# Mutating a helical minibinder against a RelE/ParE family toxin

The target is a type II toxin-antitoxin system RelE/ParE family toxin from Periweissella: MKRKRKFIMYIDSQRHNYFAEYYQQLPKRDRKKMLALMIQIQEINLLIAQRQLWVRRVARDFYELRCYVDRGIMHCAYFFVVNDYYIITNAYLKIDKEQAYQEQLIAEKRKAEWSLTNAN

The starting design is a 94-residue minibinder: MSEEERRRRKYIAFILILASFLGASPGTIEYVERNPEEFTAETLERLAESASSRSIEVVLRILEDDDGFREYIDSETLREWIEVLRRELERRRR

A model of the two together, with the target as the first chain:
Amino acid sequence: MKRKRKFIMYIDSQRHNYFAEYYQQLPKRDRKKMLALMIQIQEINLLIAQRQLWVRRVARDFYELRCYVDRGIMHCAYFFVVNDYYIITNAYLKIDKEQAYQEQLIAEKRKAEWSLTNAN
Amino acid sequence: MSEEERRRRKYIAFILILASFLGASPGTIEYVERNPEEFTAETLERLAESASSRSIEVVLRILEDDDGFREYIDSETLREWIEVLRRELERRRR
């Protein structure tokens, strides 16, 4: 299936855009790499993005975007797939599995909140 | 695929990301994808009016970076987009 999807950023009831805040704090080099990666992912499909190792499947319709900037330094963002959308819930600098798991719990909570607001 | 078609696809992908940074709804994202010519300074201004100041600052930073994305947008259009976003931030500071 060659279904192309579009990023949408989770924004909470207080209009806080978590991904935008994370993105703003990145060095210019990292911002450019993240934006380029997002453009590339939108131009292809999810299956190809997985084969390129640009995203990692965590669970059904739940993925981790992986933006390598240097050896040992990687920016990640969790996103859910709903219809033609990738819903980005949060982003983080990946340090270890425990920290990534805490970010996953946040992402799952925000998915639940998004679903209640957007009627699935 | 021609170079022109590739550039157009990248332009569409780029403006969809700008709209998403500004908090565009799924419906608005779909409209822009199907009607990329409607992503004008006026549309950008309307999206910015509903966006957080932090989101507007992010999009401004993207547009003001002088790398890569200037191949998608001519200089006059870029100046118009920057101006409407700066105007919205200035309005909020008063």

The site has a hydrophobic center, including target Met9, Phe19, Tyr23, Leu35, Met38 and Ile39, which binder helices 1 and 4 cover. On one side, binder helix 2 meets target strands carrying Lys6, Ile8 and Tyr85. On the other, acidic binder residues face target Lys28, Arg31 and Lys32.

All structures and binding changes here are computed predictions rather than measurements. Each variant adds mutations to the best binder so far, the incumbent, and is compared with it.

## Phe21 to Leu and Ser52 to Pro

Mutating Phe21 to Leu and Ser52 to Pro leaves predicted affinity about the same. In helix 1, leucine keeps the contacts with target Met9 and Phe19 but loses those the larger ring makes with Ala20 and Tyr23. The loop proline settles against target Arg15, which may compensate. The starting design remains the incumbent.

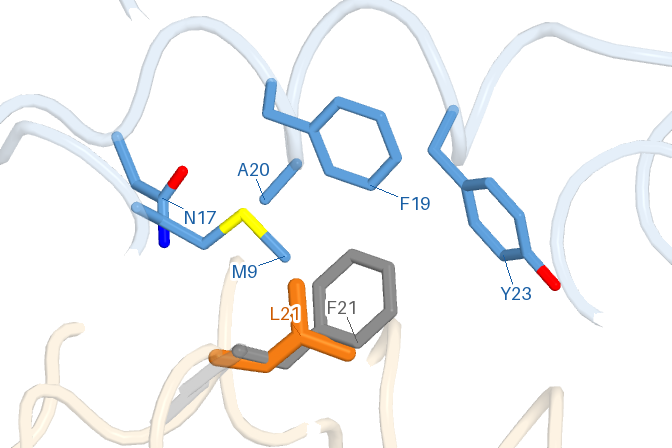
Phe21 to Leu, with the old side chain gray, the new one orange, and target Met9, Asn17, Phe19, Ala20 and Tyr23 blue. Here and below, any dashes link polar atoms that lie close in one sampled model; the text counts only contacts that most of the models share.

## Leu16 to Asn and Ile17 to Tyr

Leu16 to Asn with Ile17 to Tyr is predicted to impair binding severely. In the incumbent, these helix 1 residues rest against the target, Leu16 on Lys6 and Ile17 among Leu35, Met38, Ile39 and Gln42. The variant cannot be placed reliably. Asparagine may supply too little nonpolar surface, or tyrosine may overfill the isoleucine's space.

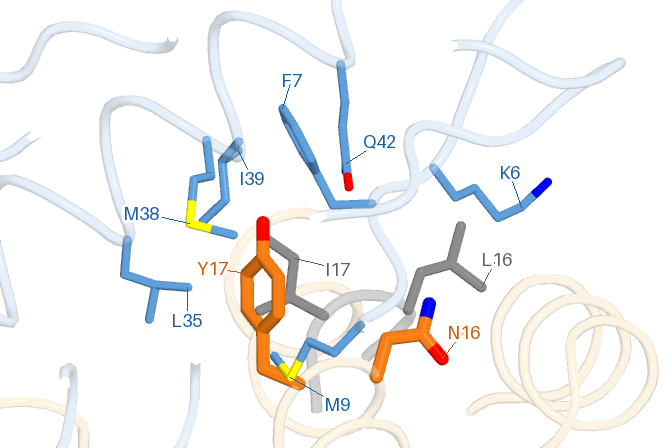
Leu16 to Asn and Ile17 to Tyr, with target Lys6, Leu35, Met38, Ile39 and Gln42.

## Phe21 to Lys and Arg61 to Asn

Predicted affinity decreases sharply with Phe21 to Lys and Arg61 to Asn, and no dependable binding geometry emerges. Lysine would bring a charge among target Met9, Phe19 and Tyr23, which is probably costly. In helix 4, the shorter asparagine may also forfeit Arg61's hydrogen bond to the backbone of target Gln24.

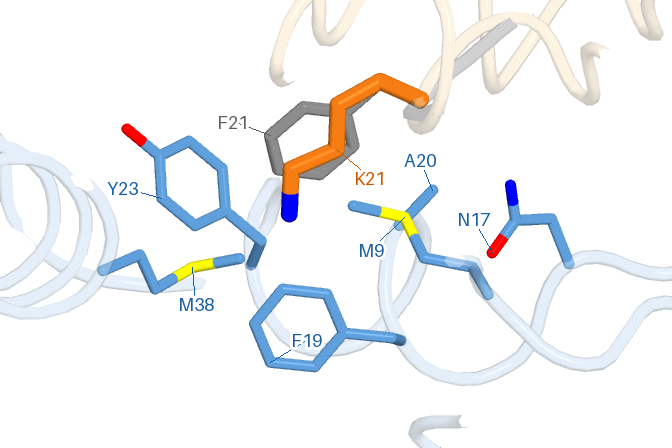
Phe21 to Lys, overlaid on the incumbent's pose, with target Met9, Phe19 and Tyr23.

## Leu16 to Pro and Ile29 to Gln

For Leu16 to Pro with Ile29 to Gln, the predicted effect is strongly negative. Proline still touches target Lys6, but it lacks a backbone amide hydrogen and may distort helix 1. In helix 2, Ile29 contacts target Lys6 and Ile8, whereas the polar glutamine retains only Ile8.

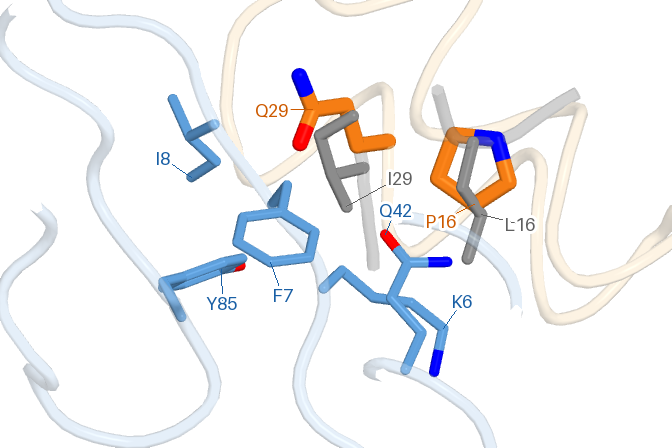
Leu16 to Pro and Ile29 to Gln, with target Lys6 and Ile8.

## Phe21 to Leu and Glu33 to Arg

Combining Phe21 to Leu with Glu33 to Arg is predicted to impair binding. Leucine again gives up target Ala20 and Tyr23. In helix 2, Glu33's salt bridge to target Lys6 is replaced by two neighboring positive charges. Reduced packing and repulsion may add up, though their shares cannot be separated.

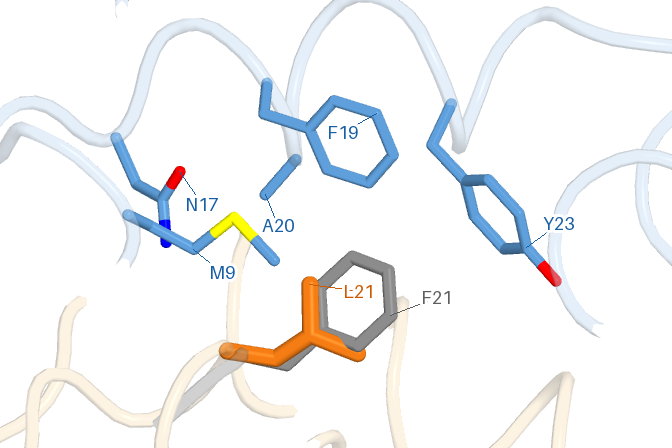
Phe21 to Leu, with target Met9, Phe19, Ala20 and Tyr23.

## Ser20 to Phe and Asp67 to Tyr

The predicted effect of Ser20 to Phe and Asp67 to Tyr is roughly neutral. The helix 1 serine only grazes the target, while phenylalanine reaches target Phe7, Ile8, Met9, Phe19, Met38 and Ile88. However, binder Phe21 loses its contacts with target Met9 and Asn17, and the helix 5 tyrosine gives up salt bridges to target Lys28 and Lys32. Gains and losses may cancel, and neither mutation is kept.

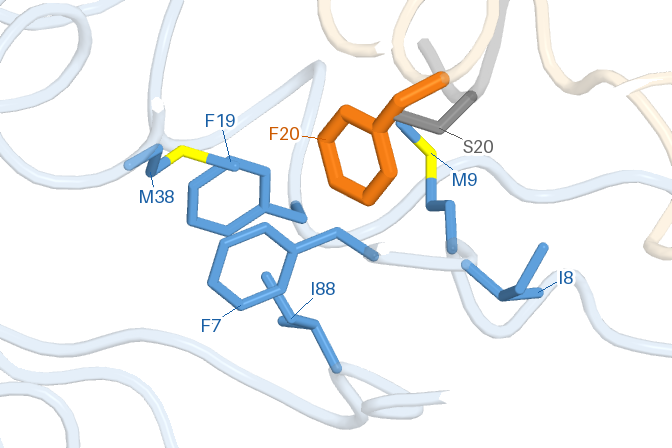
Ser20 to Phe, with target Phe7, Ile8, Met9, Phe19, Met38 and Ile88.

## Ser20 to Arg and Phe21 to Val

With Ser20 to Arg and Phe21 to Val, predicted affinity decreases greatly. The binder's placement is too uncertain to assign new contacts. Arginine would put a bulky charge beside target Phe7, Ile8 and Met9, and valine is probably too short to replace the ring against target Phe19 and Tyr23.

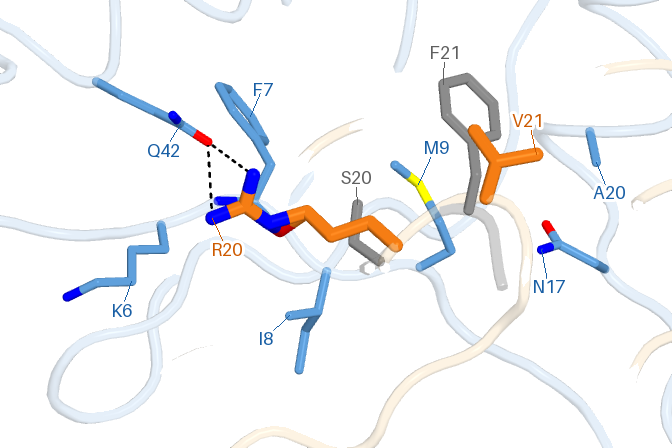
Ser20 to Arg and Phe21 to Val, with target Phe7, Ile8, Met9 and Asn17.

## Arg54 to Asn and Asp65 to Glu

Arg54 to Asn and Asp65 to Glu, both in helix 4, are together predicted to improve binding. Asparagine lies against target Glu21, which the arginine hardly reaches. Glutamate preserves the contact with target Lys28 and the salt bridge to Arg31, perhaps at a more comfortable reach. Binder Lys10, Asp66 and Asp67 lose salt bridges, however, so the contacts do not readily explain the gain. This variant becomes the incumbent.

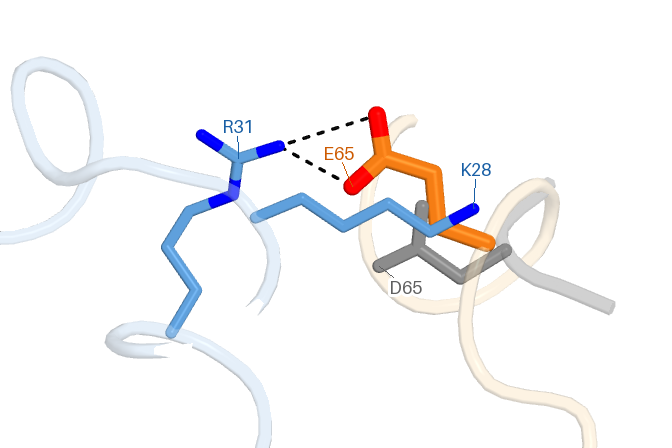
Asp65 to Glu, with target Lys28 and Arg31.

## Arg9 to His and Pro26 to Leu

Arg9 to His with Pro26 to Leu has a negative predicted effect. Histidine removes a like-charge pairing between helix 1 and target Lys4. In helix 2, leucine gains target Trp114 but loses the proline's contact with Ile8 and backbone hydrogen bond to Tyr85. Binder Ala13 and Ile17 also lose contacts with target Gln42 and Met38, respectively, suggesting a poorer central fit.

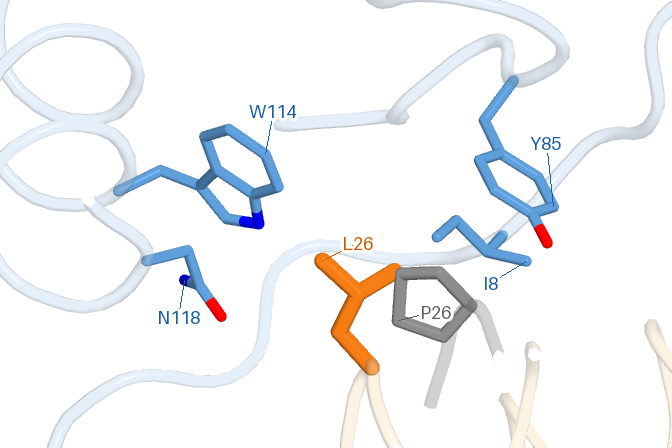
Pro26 to Leu, with target Ile8, Tyr85 and Trp114.

## Arg9 to His and Ser55 to Arg

Predicted affinity decreases steeply when Arg9 to His accompanies Ser55 to Arg. Histidine again makes little contact. In helix 4, the serine's hydrogen bond to target Asn17 gives way to an arginine that bonds to that residue's backbone and leans on target Ala20. Helix 1 loses hydrogen bonds to target Gln42 and Asn17, so the longer side chain may be shifting the binder.

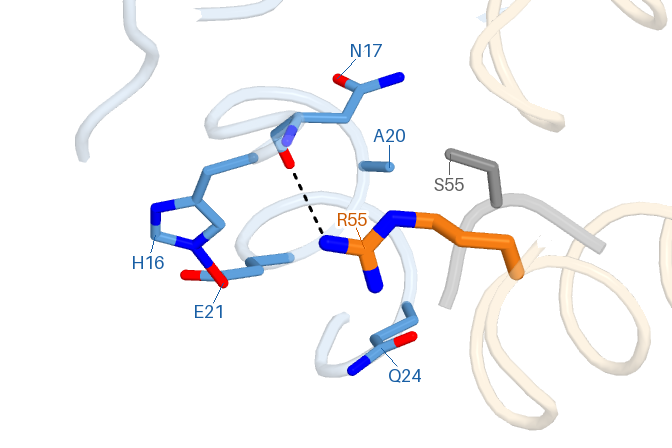
Ser55 to Arg, with target Asn17 and Ala20.

## Arg61 to Thr and Glu65 to Asp

Arg61 to Thr with Glu65 to Asp makes little difference to predicted binding. Threonine touches target Arg31 without the arginine's repelling charge, but sacrifices the hydrogen bond to target Gln24, possibly an even trade. Aspartate, like glutamate, forms a salt bridge with target Arg31. The incumbent keeps Arg61 and Glu65.

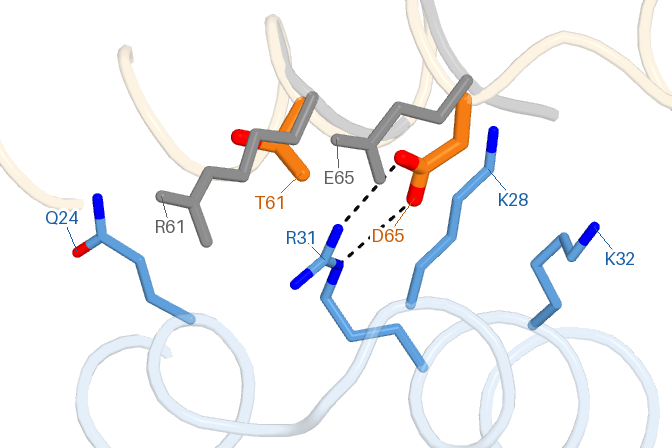
Arg61 to Thr and Glu65 to Asp, with target Gln24, Lys28 and Arg31.

## Ala13 to Met and Glu57 to Tyr

Mutating Ala13 to Met and Glu57 to Tyr is predicted to impair binding. In helix 1, methionine rests on target Gln42, but the alanine's backbone hydrogen bond to it disappears. In helix 4, tyrosine only skims target Gln24, to which the glutamate bonds. Added bulk seems a poor substitute for these polar contacts.

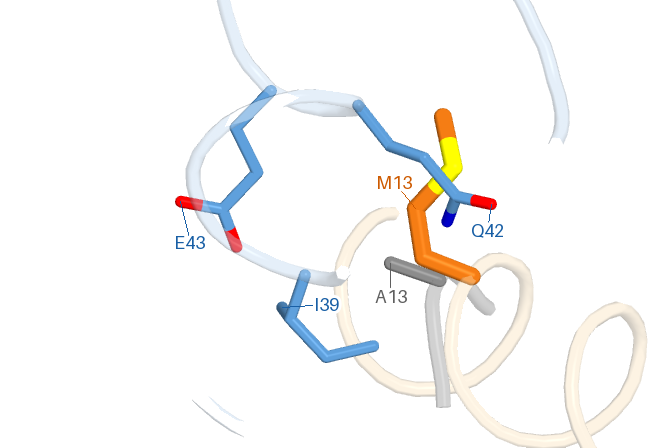
Ala13 to Met, with target Ile39, Gln42 and Glu43.

## Ser20 to Leu and Glu30 to Tyr

The predicted effect of Ser20 to Leu and Glu30 to Tyr is large and negative. Leucine fills space against target Phe7, Ile8 and Met9, while the helix 2 tyrosine, like the glutamate, scarcely meets target Tyr85. Binder Ala13 and Ile17 lose contacts with target Gln42, as does binder Ile29 with target Ile8. Phenylalanine at position 20 is tolerated in another pairing, so size there is not a sufficient explanation.

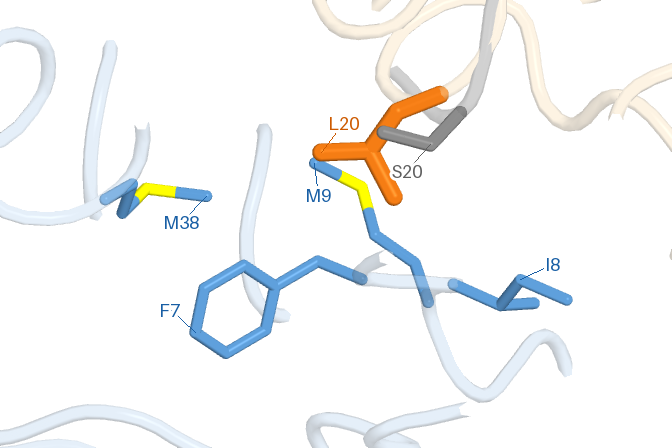
Ser20 to Leu, with target Phe7, Ile8, Met9 and Met38.

## Ser20 to Ala and Glu30 to Asp

With Ser20 to Ala and Glu30 to Asp, predicted affinity increases. Aspartate engages where glutamate hardly does, forming a salt bridge with target Lys6 and both packing and hydrogen bonding with Tyr85, although binder Pro26 loses its own bond to that tyrosine. Alanine makes little contact, like serine, but favors a helix and removes a hydroxyl from nonpolar surroundings. Either mutation may contribute, and both pass into the new incumbent.

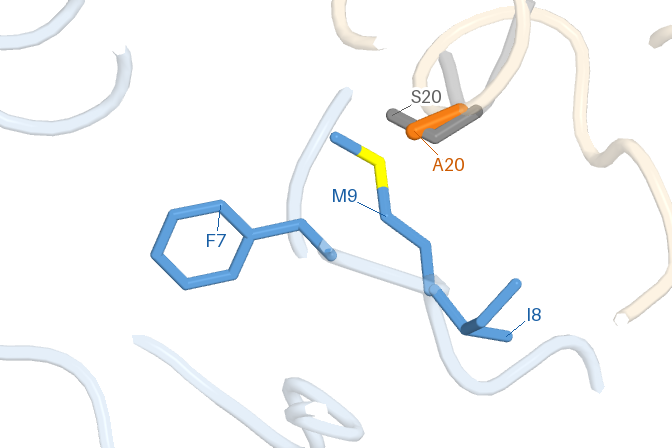
Ser20 to Ala, with target Phe7, Ile8 and Met9.

## Gly27 to Pro and Glu33 to Arg

Predicted affinity holds about level with Gly27 to Pro and Glu33 to Arg. Position 27, in helix 2, has no consistent target contact before or after. Arginine again replaces the salt bridge to target Lys6 with a like charge. Binder Asp30 now also pairs with that lysine, which may cushion the loss. Neither mutation is carried forward.

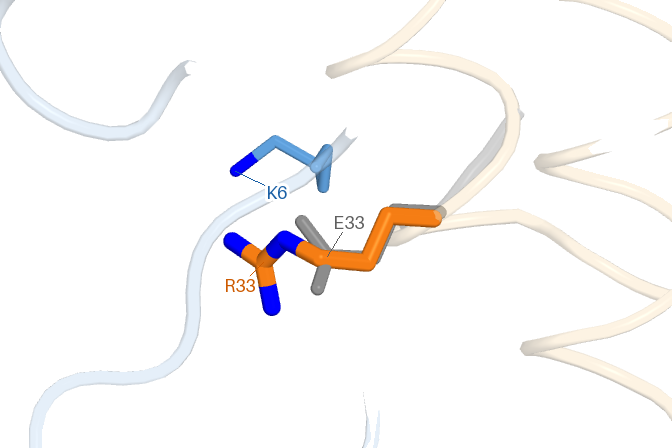
Glu33 to Arg, with target Lys6.

## Leu16 to Tyr and Ala24 to Leu

Leu16 to Tyr with Ala24 to Leu is predicted to impair binding greatly. Tyrosine keeps the contact with target Lys6, and loop position 24 still only brushes target Ile8. Binder Pro26 regains its hydrogen bond to target Tyr85, while binder Asp66 leaves target Leu35. These modest changes do not explain so large a decline.

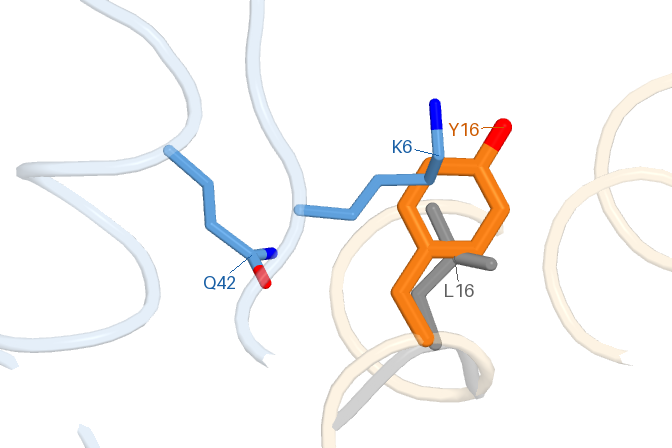
Leu16 to Tyr, with target Lys6 and Gln42.

## The final design

The best design overall carries Ser20 to Ala, Glu30 to Asp, Arg54 to Asn and Asp65 to Glu. Its interface is modelled with confidence, and it is predicted to bind better than the start.

Its sequence is: MSEEERRRRKYIAFILILAAFLGASPGTIDYVERNPEEFTAETLERLAESASSNSIEVVLRILEEDDGFREYIDSETLREWIEVLRRELERRRR

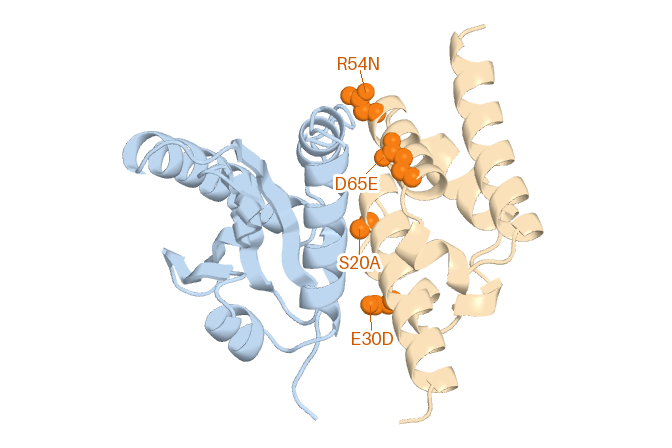
The final complex, with the target pale blue, the binder pale orange and the mutated side chains as orange spheres.

## What this target wants from a binder

The predictions favor a hydrophobic face on helix 1, with Leu16 against target Lys6, Ile17 against target Met38 and Ile39, and Phe21 against target Met9, Phe19 and Tyr23. Binder Val58 and Ile62 extend this packing around target Tyr23, while Pro26 and Ile29 cover target Ile8.

At the edges, they favor acidic side chains near the target's basic ones, with Asp30 facing target Lys6 and either acid at position 65 facing target Arg31. The best design also has compact residues at positions 13, 20, 54 and 55, and retains hydrogen bonds to target Asn17, Gln24 and Gln42.

Since the mutations come in pairs, single culprits remain uncertain. Even so, the predictions argue against replacing binder Leu16 or Ile17, putting positive charge at positions 20, 21 or 55, or adding bulk at the cost of the contacts with target Gln42.